The starting design is a 114-residue nanobody that sits across a β-sheet of its target, a DUF3558 domain-containing protein from an unclassified Sphingomonas, and reaches the neighbouring loops and helices.

Target: MLALVALSGCSAPATSNDTAASASTQAESKGTGFNAADACAILPGDKVSAAFGEVVSGAELGMVAPGTAETAAFSQCTYRFASGAMVTFFARQSPVPDNTTEAMQRTKDALVDNLGATIEPVPGLGKDAFWTDQMNQLHVFIGEDRYIFFTSMKPPAGSKPREAMMTLAKSLAG

Starting nanobody: QVQLVESGGGLVQAGGSLRLSCAASGSISGYLVTGWYRQAPGKQRELVAAIAIDGRINYADSVKGRFTLSRDNAKNTVYLQMNSLKPEDTAVYYCNVFNGVSYWGQGTQVTVSS

Folding the sequences together gives this model.
């Protein structure tokens, strides 16, 4: 099927005049490397392979919410390893600076009260970070508007899931 | 572990309304994301509406202003009020809750005839 997306990728001589400087591709690196609606693109499988010590055999994007000027974007990537192990990565970006102390605490409280999690602080990572042992999850709030977490109920054998997740998170938070 | 059962779908004329319900077998108040997705034949499953644990609600642009998501934690139920329905809203609607693992219902068909 022809996906004739009529994108004017090629550009034109579309003048650089007074017309709203539609400076085209400059946007490609303007801090948009964190596309929360595409978690699989944020962490390509080869980075996950390197962190966990086993080759990722597949990555599946799901739970996509594209976000708007008024609502957060989010998605989840599920990385599958040939061994049958699995790791998931969730990413969220808010259009407003909603990583407030109260909002971050509300997330922790919900994990404790409703899911039986225990919260272990992880200092020095993002704006705030913590580990939950119930589901092998690392949660990281990054700056004022981004939130990620990893879950690994069946991590690759011989891996150190917490260390692997911290390595990946540092690459995103820093 | 949690089971989700959707209901309220059916056939409706364009311009009409339906209310979908999703009953959960256990507490839903602690899930990080709860909401509705839909899938039309030959298309990928897409967001309709989702509420995060902090109470903020995402709506797809195509339904904003027409659909309202709500949650009754005492009844472990999530609702989707769908007004001003259009033929392009025809799809199977799925309830979802998420805490690092996604749980989905079996889906309920909504068909909007012109």
């Amino acid at each position: 099927m022809l996906a004739l997306v009529a994108l004017s990728g090629c550009s034109a001589p579309a003048t650089s005049n007074d017309t709203a400087a539609s400076a085209s591709t400059q946007a490609e690196s303007k801090g948009t490397g964190f596309n929360a609606a595409d978690a699989c693109a944020i962490l390509p499988g080869d980075k996950v392979s390197a962190a966990f010590g086993e080759v990722v055999s597949g990555a599946e994007l799901g739970m996509v919410a594209p976000g708007t000027a008024e609502t957060a974007a989010f998605s989840q990537c599920t990385y599958r390893f040939a061994s049958g192990a699995m790791v998931t990565f969730f990413a969220r970006q808010s259009p407003v600076p909603d990583n407030t102390t109260e909002a971050m605490q509300r997330t922790k409280d919900a994990l404790v009260d409703n899911l039986g999690a225990t919260i272990e602080p992880v200092p020095g990572l993002g704006k705030d970070a913590f580990w939950t042992d119930q589901m092998n999850q690392l949660h990281v709030f990054i700056g004022e508007d981004r939130y990620i977490f990893f879950t690994s109920m069946k991590p690759p054998a011989g891996s150190k899931p917490r260390e692997a997740m911290m390595t990946l998170a540092k690459s995103l938070a820093g | 572990q949690v089971q989700l059962v959707e209901s309220g779908g059916g056939l409706v004329q364009a311009g009409g309304s339906l209310r979908l319900s999703c009953a959960a077998s256990g507490s839903i108040s602690g899930y990080l994301v709860t909401g509705w997705y839909r899938q039309a034949p030959g298309k990928q499953r897409e967001l309709v509406a989702a509420i995060a644990i902090d109470g903020r609600i995402n709506y797809a642009d195509s339904v904003k202003g027409r659909f309202t998501l709500s949650r009754d934690n005492a009844k472990n139920t999530v609702y989707l009020q769908m007004n001003s329905l259009k033929p392009e809203d025809t799809a199977v609607y799925y309830c979802n809750v998420f805490n690092g693992v996604s749980y989905w219902g079996q889906g309920t068909q909504v068909t909007v005839s012109s």

Numbering is sequential along each chain, not by an antibody scheme. Binder Leu32, Val33 and Phe98 cover a hydrophobic patch formed by target Met63, Phe74, Phe90 and Phe149. The backbone of binder Asn99 and Gly100 hydrogen-bonds to target Gln137 and Thr88, while binder Arg56 and Lys64 form salt bridges with target Asp98 and Glu70. All structures and binding changes here come from computer prediction, not laboratory measurement.

Each variant is built on and compared with the reference, the best design so far.

## Variant 1

Problem: What does p.Ser29Asn/p.Gly30Phe/p.Arg56Ser do to the starting design?

Solution: It is predicted to be strongly deleterious. In the reference, CDR1 residues Ser29 and Gly30 graze target Asn114, and Arg56 in CDR2 pairs with target Asp98. Serine cannot keep that salt bridge, but the variant has no reliable modelled placement, and no single substitution can be blamed.

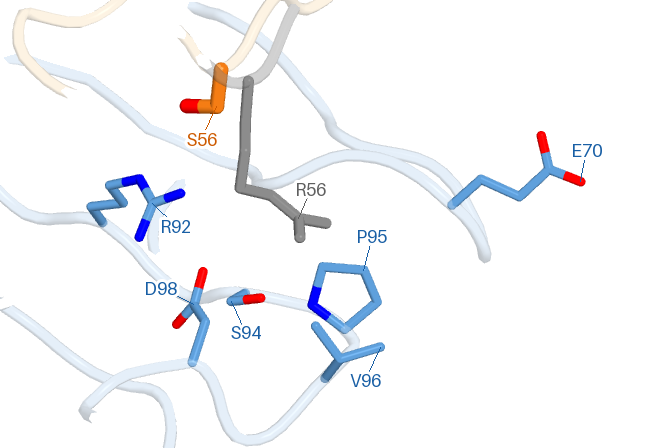
Binder p.Arg56Ser, old side chain gray and new orange, with target residues including Arg92 and Asp98 in blue. Throughout, dashed lines are the polar contacts of just the one model drawn; only those that persist from model to model count as bonds in the text.

## Variant 2

Problem: How does p.Leu32Arg/p.Arg56Asn/p.Gly100Met, spanning all three CDRs, fare?

Solution: The prediction is strongly deleterious. Leu32 originally rests on target Phe149, where a charge may be unwelcome, and enlarging Gly100 could disturb its backbone bond to target Thr88. Arg56's charge also goes. Without a dependable pose, these causes remain conjecture.

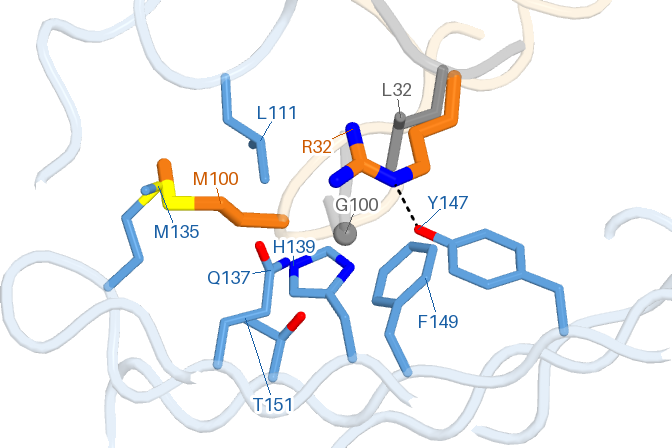
Binder p.Leu32Arg/p.Gly100Met with target Met135, Gln137, Tyr147 and Phe149.

## Variant 3

Problem: What follows from p.Gly30Glu/p.Thr34Ser/p.Arg56Ile?

Solution: A strongly deleterious effect is predicted. Glutamate replaces a glycine beside target Leu115, serine replaces a threonine lacking steady contact, and isoleucine cannot pair with target Asp98. The binder's placement is too uncertain to reveal new contacts, and Arg56 is again not tested alone.

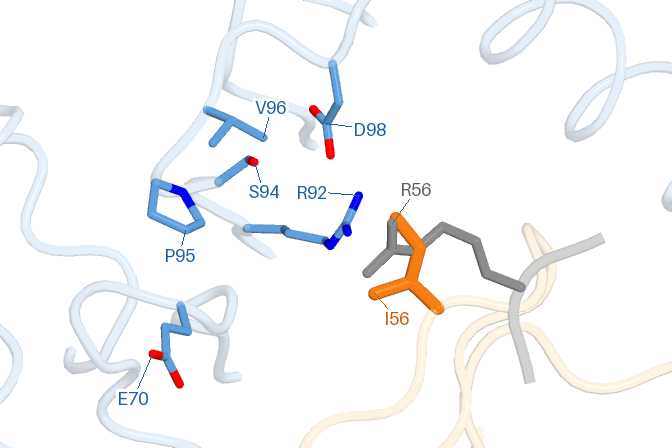
Binder p.Arg56Ile with target Glu70, Arg92 and Asp98.

## Variant 4

Problem: What is the effect of p.Leu32Phe in CDR1?

Solution: It is predicted to be strongly beneficial and becomes the reference. Leucine meets only target Phe149, whereas phenylalanine also reaches target Thr107, Leu111, His139 and Tyr147. The broader ring probably fills a partly aromatic hollow between helix and sheet. Elsewhere, binder Ser102 gains a hydrogen bond to target Gln76, and binder Lys64 loses its salt bridge.

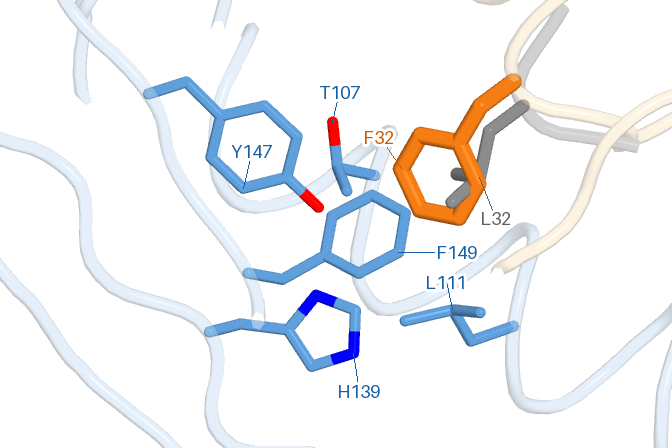
Binder p.Leu32Phe with target Thr107, Leu111, His139, Tyr147 and Phe149.

## Variant 5

Problem: How does CDR3 respond to p.Phe98Leu/p.Asn99Trp/p.Val101Leu?

Solution: The combination is predicted to be strongly deleterious. Leu98 keeps target Met63 and Phe90 but loses Gln76 and Phe149. Trp99 adds target Met153 but loses the backbone bond to Gln137, and residue 101 moves from target Met135 to Met86. Thinner central packing and the missing bond may both contribute.

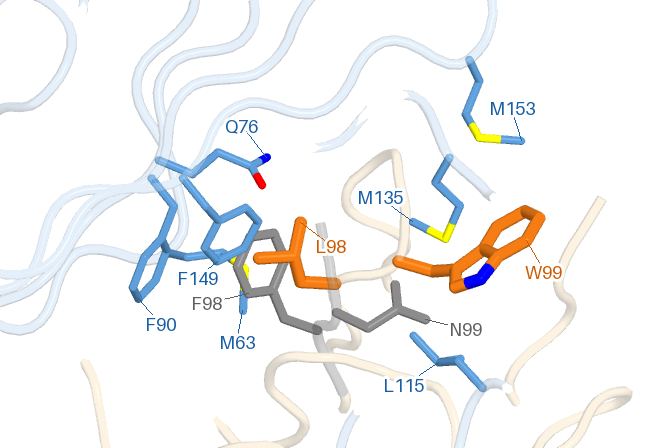
Binder p.Phe98Leu/p.Asn99Trp with target Met63, Phe90, Met135 and Phe149.

## Variant 6

Problem: What happens with p.Phe32Leu/p.Arg56Ile/p.Val101Leu?

Solution: The computed effect is strongly deleterious. Residue 32 retreats to target Phe149 alone, residue 56 trades its salt bridge for contact with target Thr71, and Leu101 adds target Met153. Undoing p.Leu32Phe plausibly explains much of the loss, though the other substitutions may share in it.

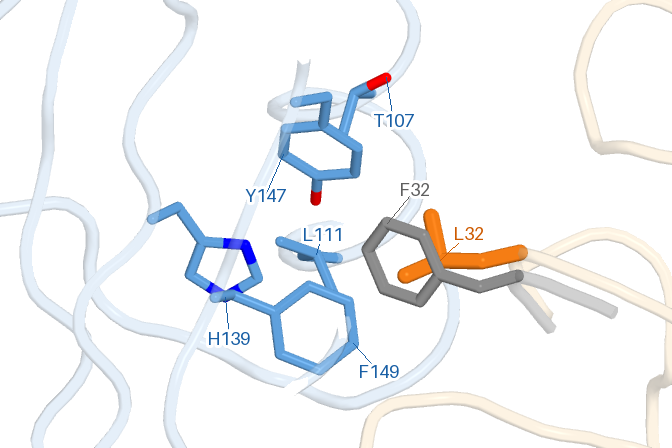
Binder p.Phe32Leu with target Thr107, Leu111, His139, Tyr147 and Phe149.

## Variant 7

Problem: How does p.Phe98His in CDR3 compare with the reference?

Solution: It is predicted to be deleterious. Histidine retains target Met63, Gln76 and Phe90, even hydrogen-bonding to Gln76, but gives up target Phe149. Binder Ser102 loses its own bond to that glutamine. A smaller, polar ring seems less suited to this largely hydrophobic patch.

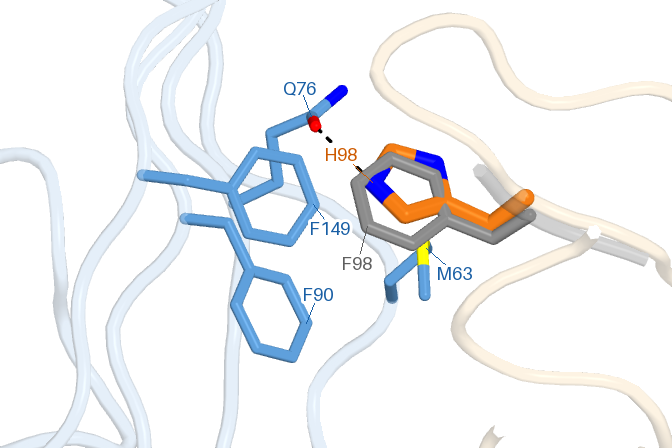
Binder p.Phe98His with target Met63, Gln76, Phe90 and Phe149.

## Variant 8

Problem: What does the extra carbon of p.Val33Ile do in CDR1?

Solution: The substitution is predicted to be beneficial and joins Phe32 in the reference. Isoleucine touches the same target residues as valine, Met63, Phe74 and Phe90, presumably fitting them more snugly. Neighbouring binder Phe32 gains target Phe90 while leaving Thr107, Leu111 and His139.

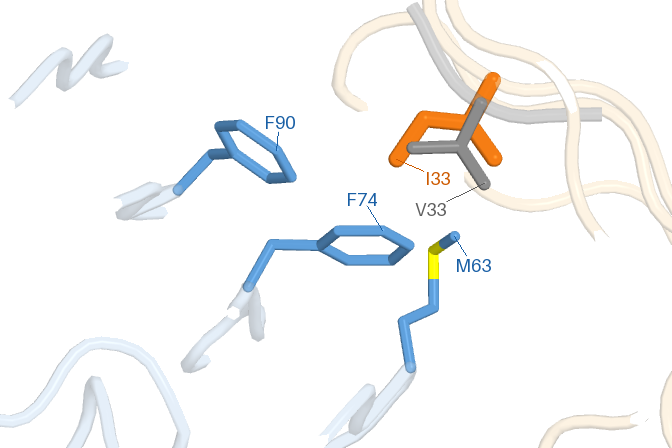
Binder p.Val33Ile with target Met63, Phe74 and Phe90.

## Variant 9

Problem: What results from p.Asp54Phe in CDR2?

Solution: A deleterious effect is predicted. Aspartate only brushes target Arg92, while phenylalanine lies against target Arg92, Thr107 and Tyr147. However, binder Phe32 exchanges target Phe90 and Tyr147 for Leu111 and His139, and binder Gly100 loses a backbone bond to target Gln76. The two binder rings may compete for space in this pose.

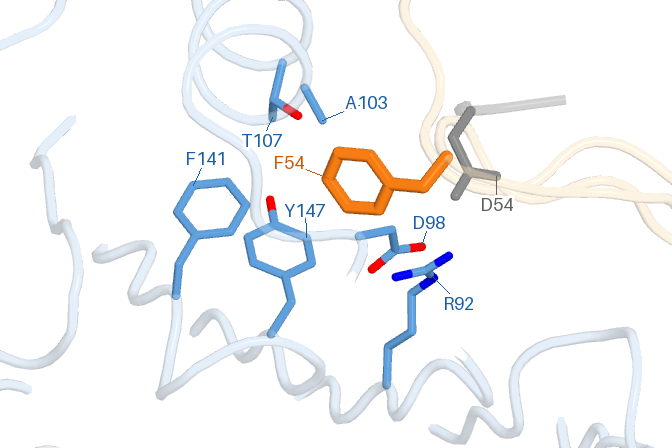
Binder p.Asp54Phe with target Arg92, Thr107 and Tyr147, the old binder overlaid on the new pose.

## Variant 10

Problem: How does p.Gly30Phe in CDR1 fare alone?

Solution: It is predicted to be neutral and is not kept. Glycine skims target Asn114 and Leu115, and the new ring settles on that leucine. This contact may be too peripheral to matter.

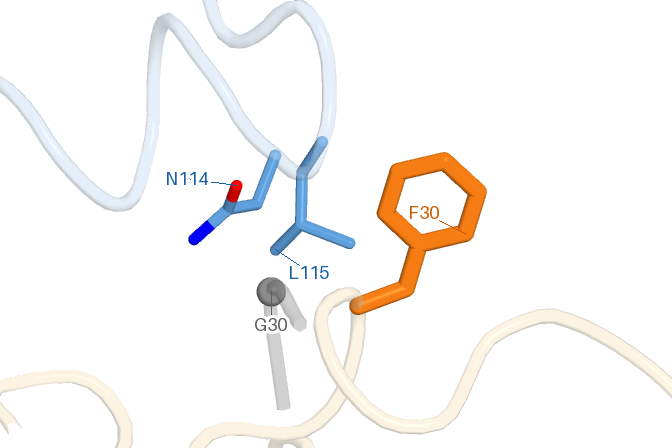
Binder p.Gly30Phe with target Asn114 and Leu115.

## Variant 11

Problem: What does p.Asn96Asp/p.Phe98Thr/p.Gly100Phe do in CDR3?

Solution: This set is predicted to be strongly deleterious. The pose shifts and Asp96 draws closer to target Met63, but Thr98 loses target Gln76 and Phe149. The backbone bonds from binder residues 99 and 100 to target Gln137 and Thr88 disappear. Removing the central ring and crowding the glycine site are both plausible causes.

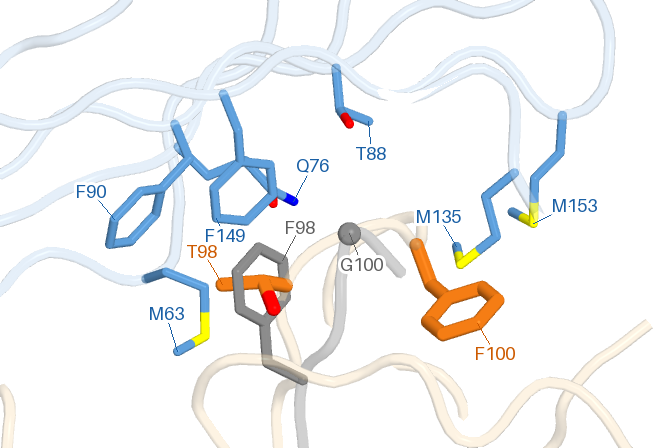
Binder p.Phe98Thr/p.Gly100Phe with target Gln76, Thr88, Phe90 and Phe149.

## Variant 12

Problem: What comes of enlarging the CDR1 ring with p.Phe32Trp?

Solution: The prediction is strongly deleterious. Tryptophan keeps target Tyr147 and Phe149, hydrogen-bonds to the tyrosine, and swaps target Phe90 for Leu111 and His139. These contacts do not explain the loss. The extra bulk may displace other parts of the binder, since its Gly100 no longer bonds to target Gln76.

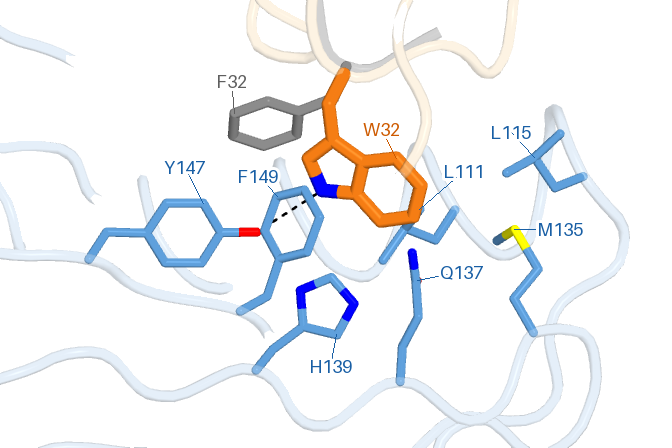
Binder p.Phe32Trp with target Leu111, His139, Tyr147 and Phe149.

## Variant 13

Problem: What is the effect of adding charge to CDR1 with p.Ser29Arg?

Solution: The predicted effect is neutral, so the reference stands. Serine hydrogen-bonds to target Asn114, while arginine leans on it and makes a backbone hydrogen bond. One modest interaction apparently replaces another.

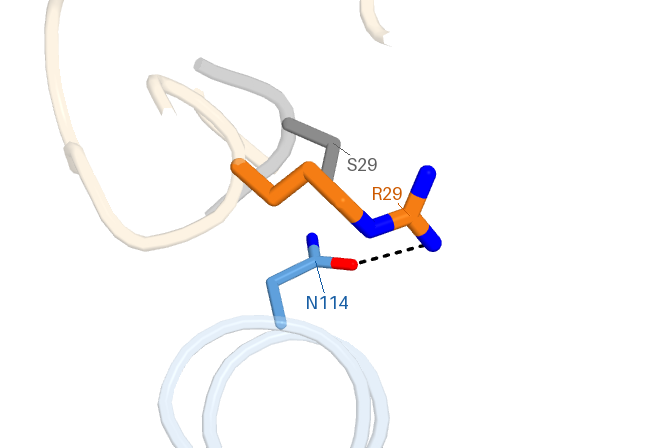
Binder p.Ser29Arg with target Asn114.

## Variant 14

Problem: How does p.Ala52Ser in CDR2 affect the design?

Solution: It is predicted to be neutral and is not carried forward. Neither residue contacts the target steadily, so the added hydroxyl probably has little to gain or disturb.

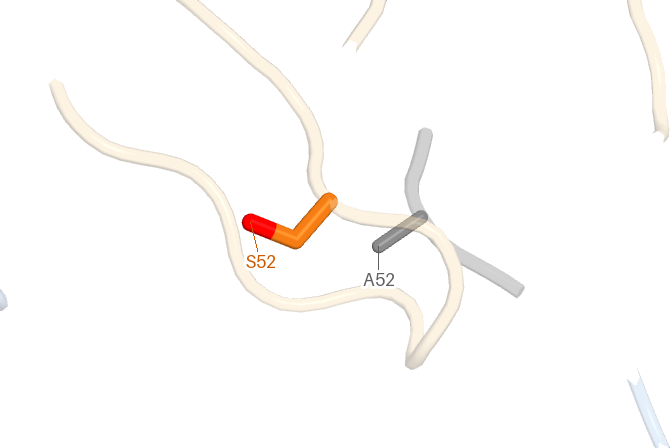
Binder p.Ala52Ser, with no target residue near enough to draw.

## Variant 15

Problem: What follows from p.Asn99Leu in CDR3?

Solution: A strongly deleterious outcome is predicted. Asparagine lies against target Met135, with a backbone bond to Gln137. Leucine instead meets target Ala110, Leu111, Asn114 and Leu115 in a shifted pose, and binder Tyr37 loses its bond to the target Met63 backbone. The hydrophobic side chain may draw the loop toward the helix at the expense of existing anchors.

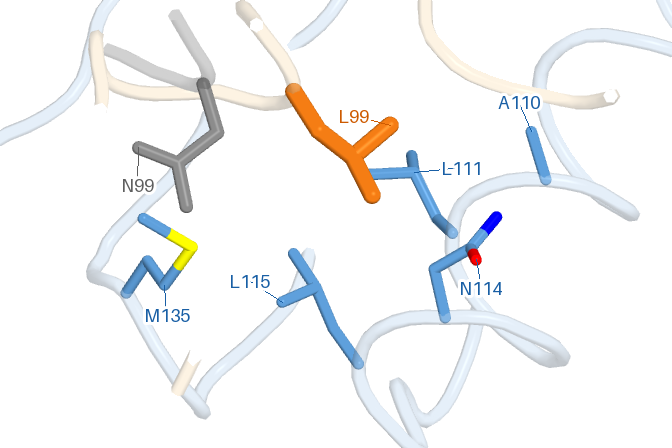
Binder p.Asn99Leu with target Ala110, Leu111, Asn114, Leu115 and Met135.

## Variant 16

Problem: How does p.Ser102His in CDR3 fare?

Solution: It is predicted to be strongly deleterious. Serine hardly reaches target Met63 and Gln76, whereas histidine presses on the first and hydrogen-bonds to the second. Binder Tyr37 and Gly100 lose their bonds to those same residues, suggesting that histidine displaces more useful interactions.

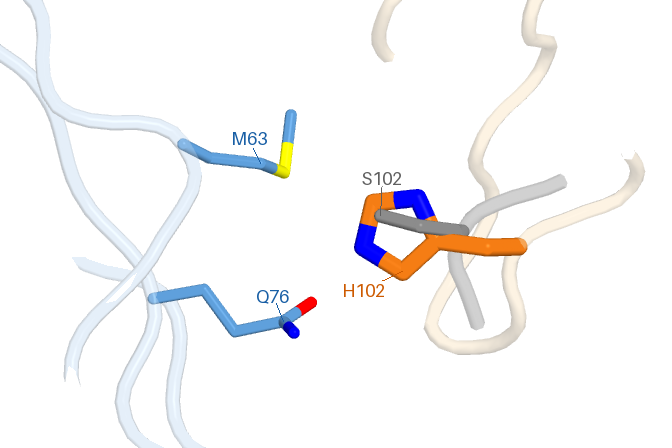
Binder p.Ser102His with target Met63 and Gln76.

## Variant 17

Problem: What does p.Val101Trp do in CDR3?

Solution: The computed outcome is neutral, leaving the reference unchanged. Valine lightly touches target Gln76, Met135 and Met153, while tryptophan rests on target Met86 and Thr88. There seems to be room for bulk here, but little reward.

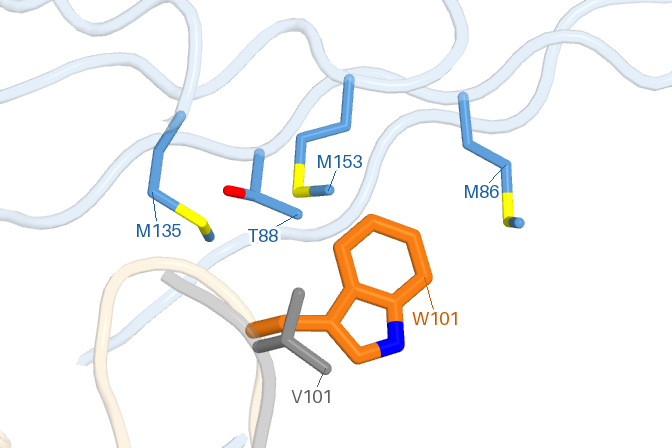
Binder p.Val101Trp with target Met86, Thr88, Met135 and Met153.

## Variant 18

Problem: What results from p.Ser29Arg/p.Asp54Phe/p.Val101Ile?

Solution: Together they are predicted to be beneficial, giving a new reference. The pose shifts, and Phe54 lies against target Arg92, Asp98, Ala103 and Phe141, leaving target Tyr147 to binder Phe32, which loses target Phe149. Ile101 firms up contact with target Met135 and Met153, while Arg29 gives up the bond to target Asn114. Binder Ile53 gains target Arg106 and Thr107. Since p.Asp54Phe alone is predicted to be deleterious, its fit may depend on context, but no one substitution can be credited.

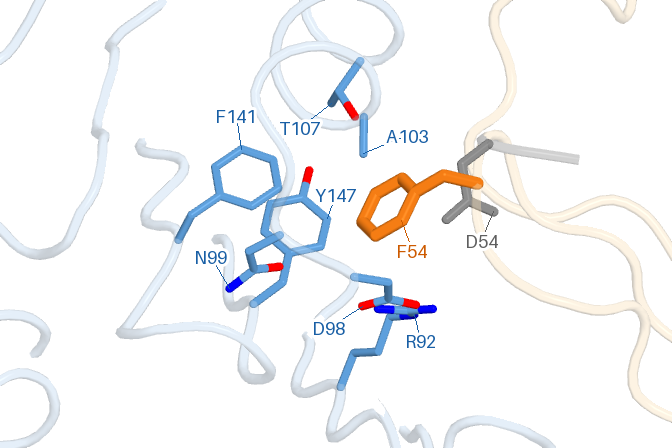
Binder p.Asp54Phe with target Arg92, Asp98, Ala103 and Phe141, the old binder overlaid on the new pose.

## What the predictions favor

The best design overall carries p.Ser29Arg/p.Leu32Phe/p.Val33Ile/p.Asp54Phe/p.Val101Ile, a set predicted to be strongly beneficial relative to the start, with a confidently modelled interface.

Final nanobody: QVQLVESGGGLVQAGGSLRLSCAASGSIRGYFITGWYRQAPGKQRELVAAIAIFGRINYADSVKGRFTLSRDNAKNTVYLQMNSLKPEDTAVYYCNVFNGISYWGQGTQVTVSS

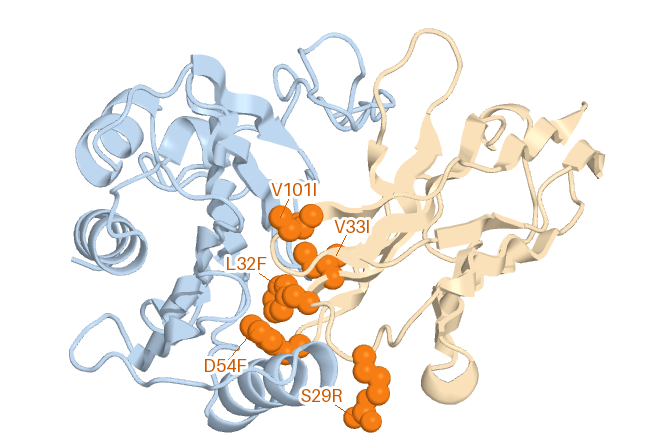
The final complex, target pale blue and binder pale orange, with side chains that differ from the start as orange spheres.

The predictions favor closely fitted hydrophobic side chains over the target's sheet, around its Met63, Phe74, Phe90, Tyr147 and Phe149. In the binder, that means phenylalanine at 32 over leucine or tryptophan, isoleucine at 33 over valine, and phenylalanine at 98 over histidine.

Around this core, they favor keeping binder Asn99, Gly100 and a small Ser102, along with the hydrogen bonds from the CDR3 backbone and framework Tyr37. Binder Ile53, Phe54 and Ile101 extend the hydrophobic contact, although the latter two are supported only in combination. Single substitutions at binder positions 29, 30 and 52 make little difference.

The predictions argue against shrinking residue 98, placing leucine at 99, or adding contacts that displace existing hydrogen bonds. Replacing binder Arg56 also deserves caution: every variant that does so fares far worse, though none isolates it, and its salt bridge is not among the final contacts.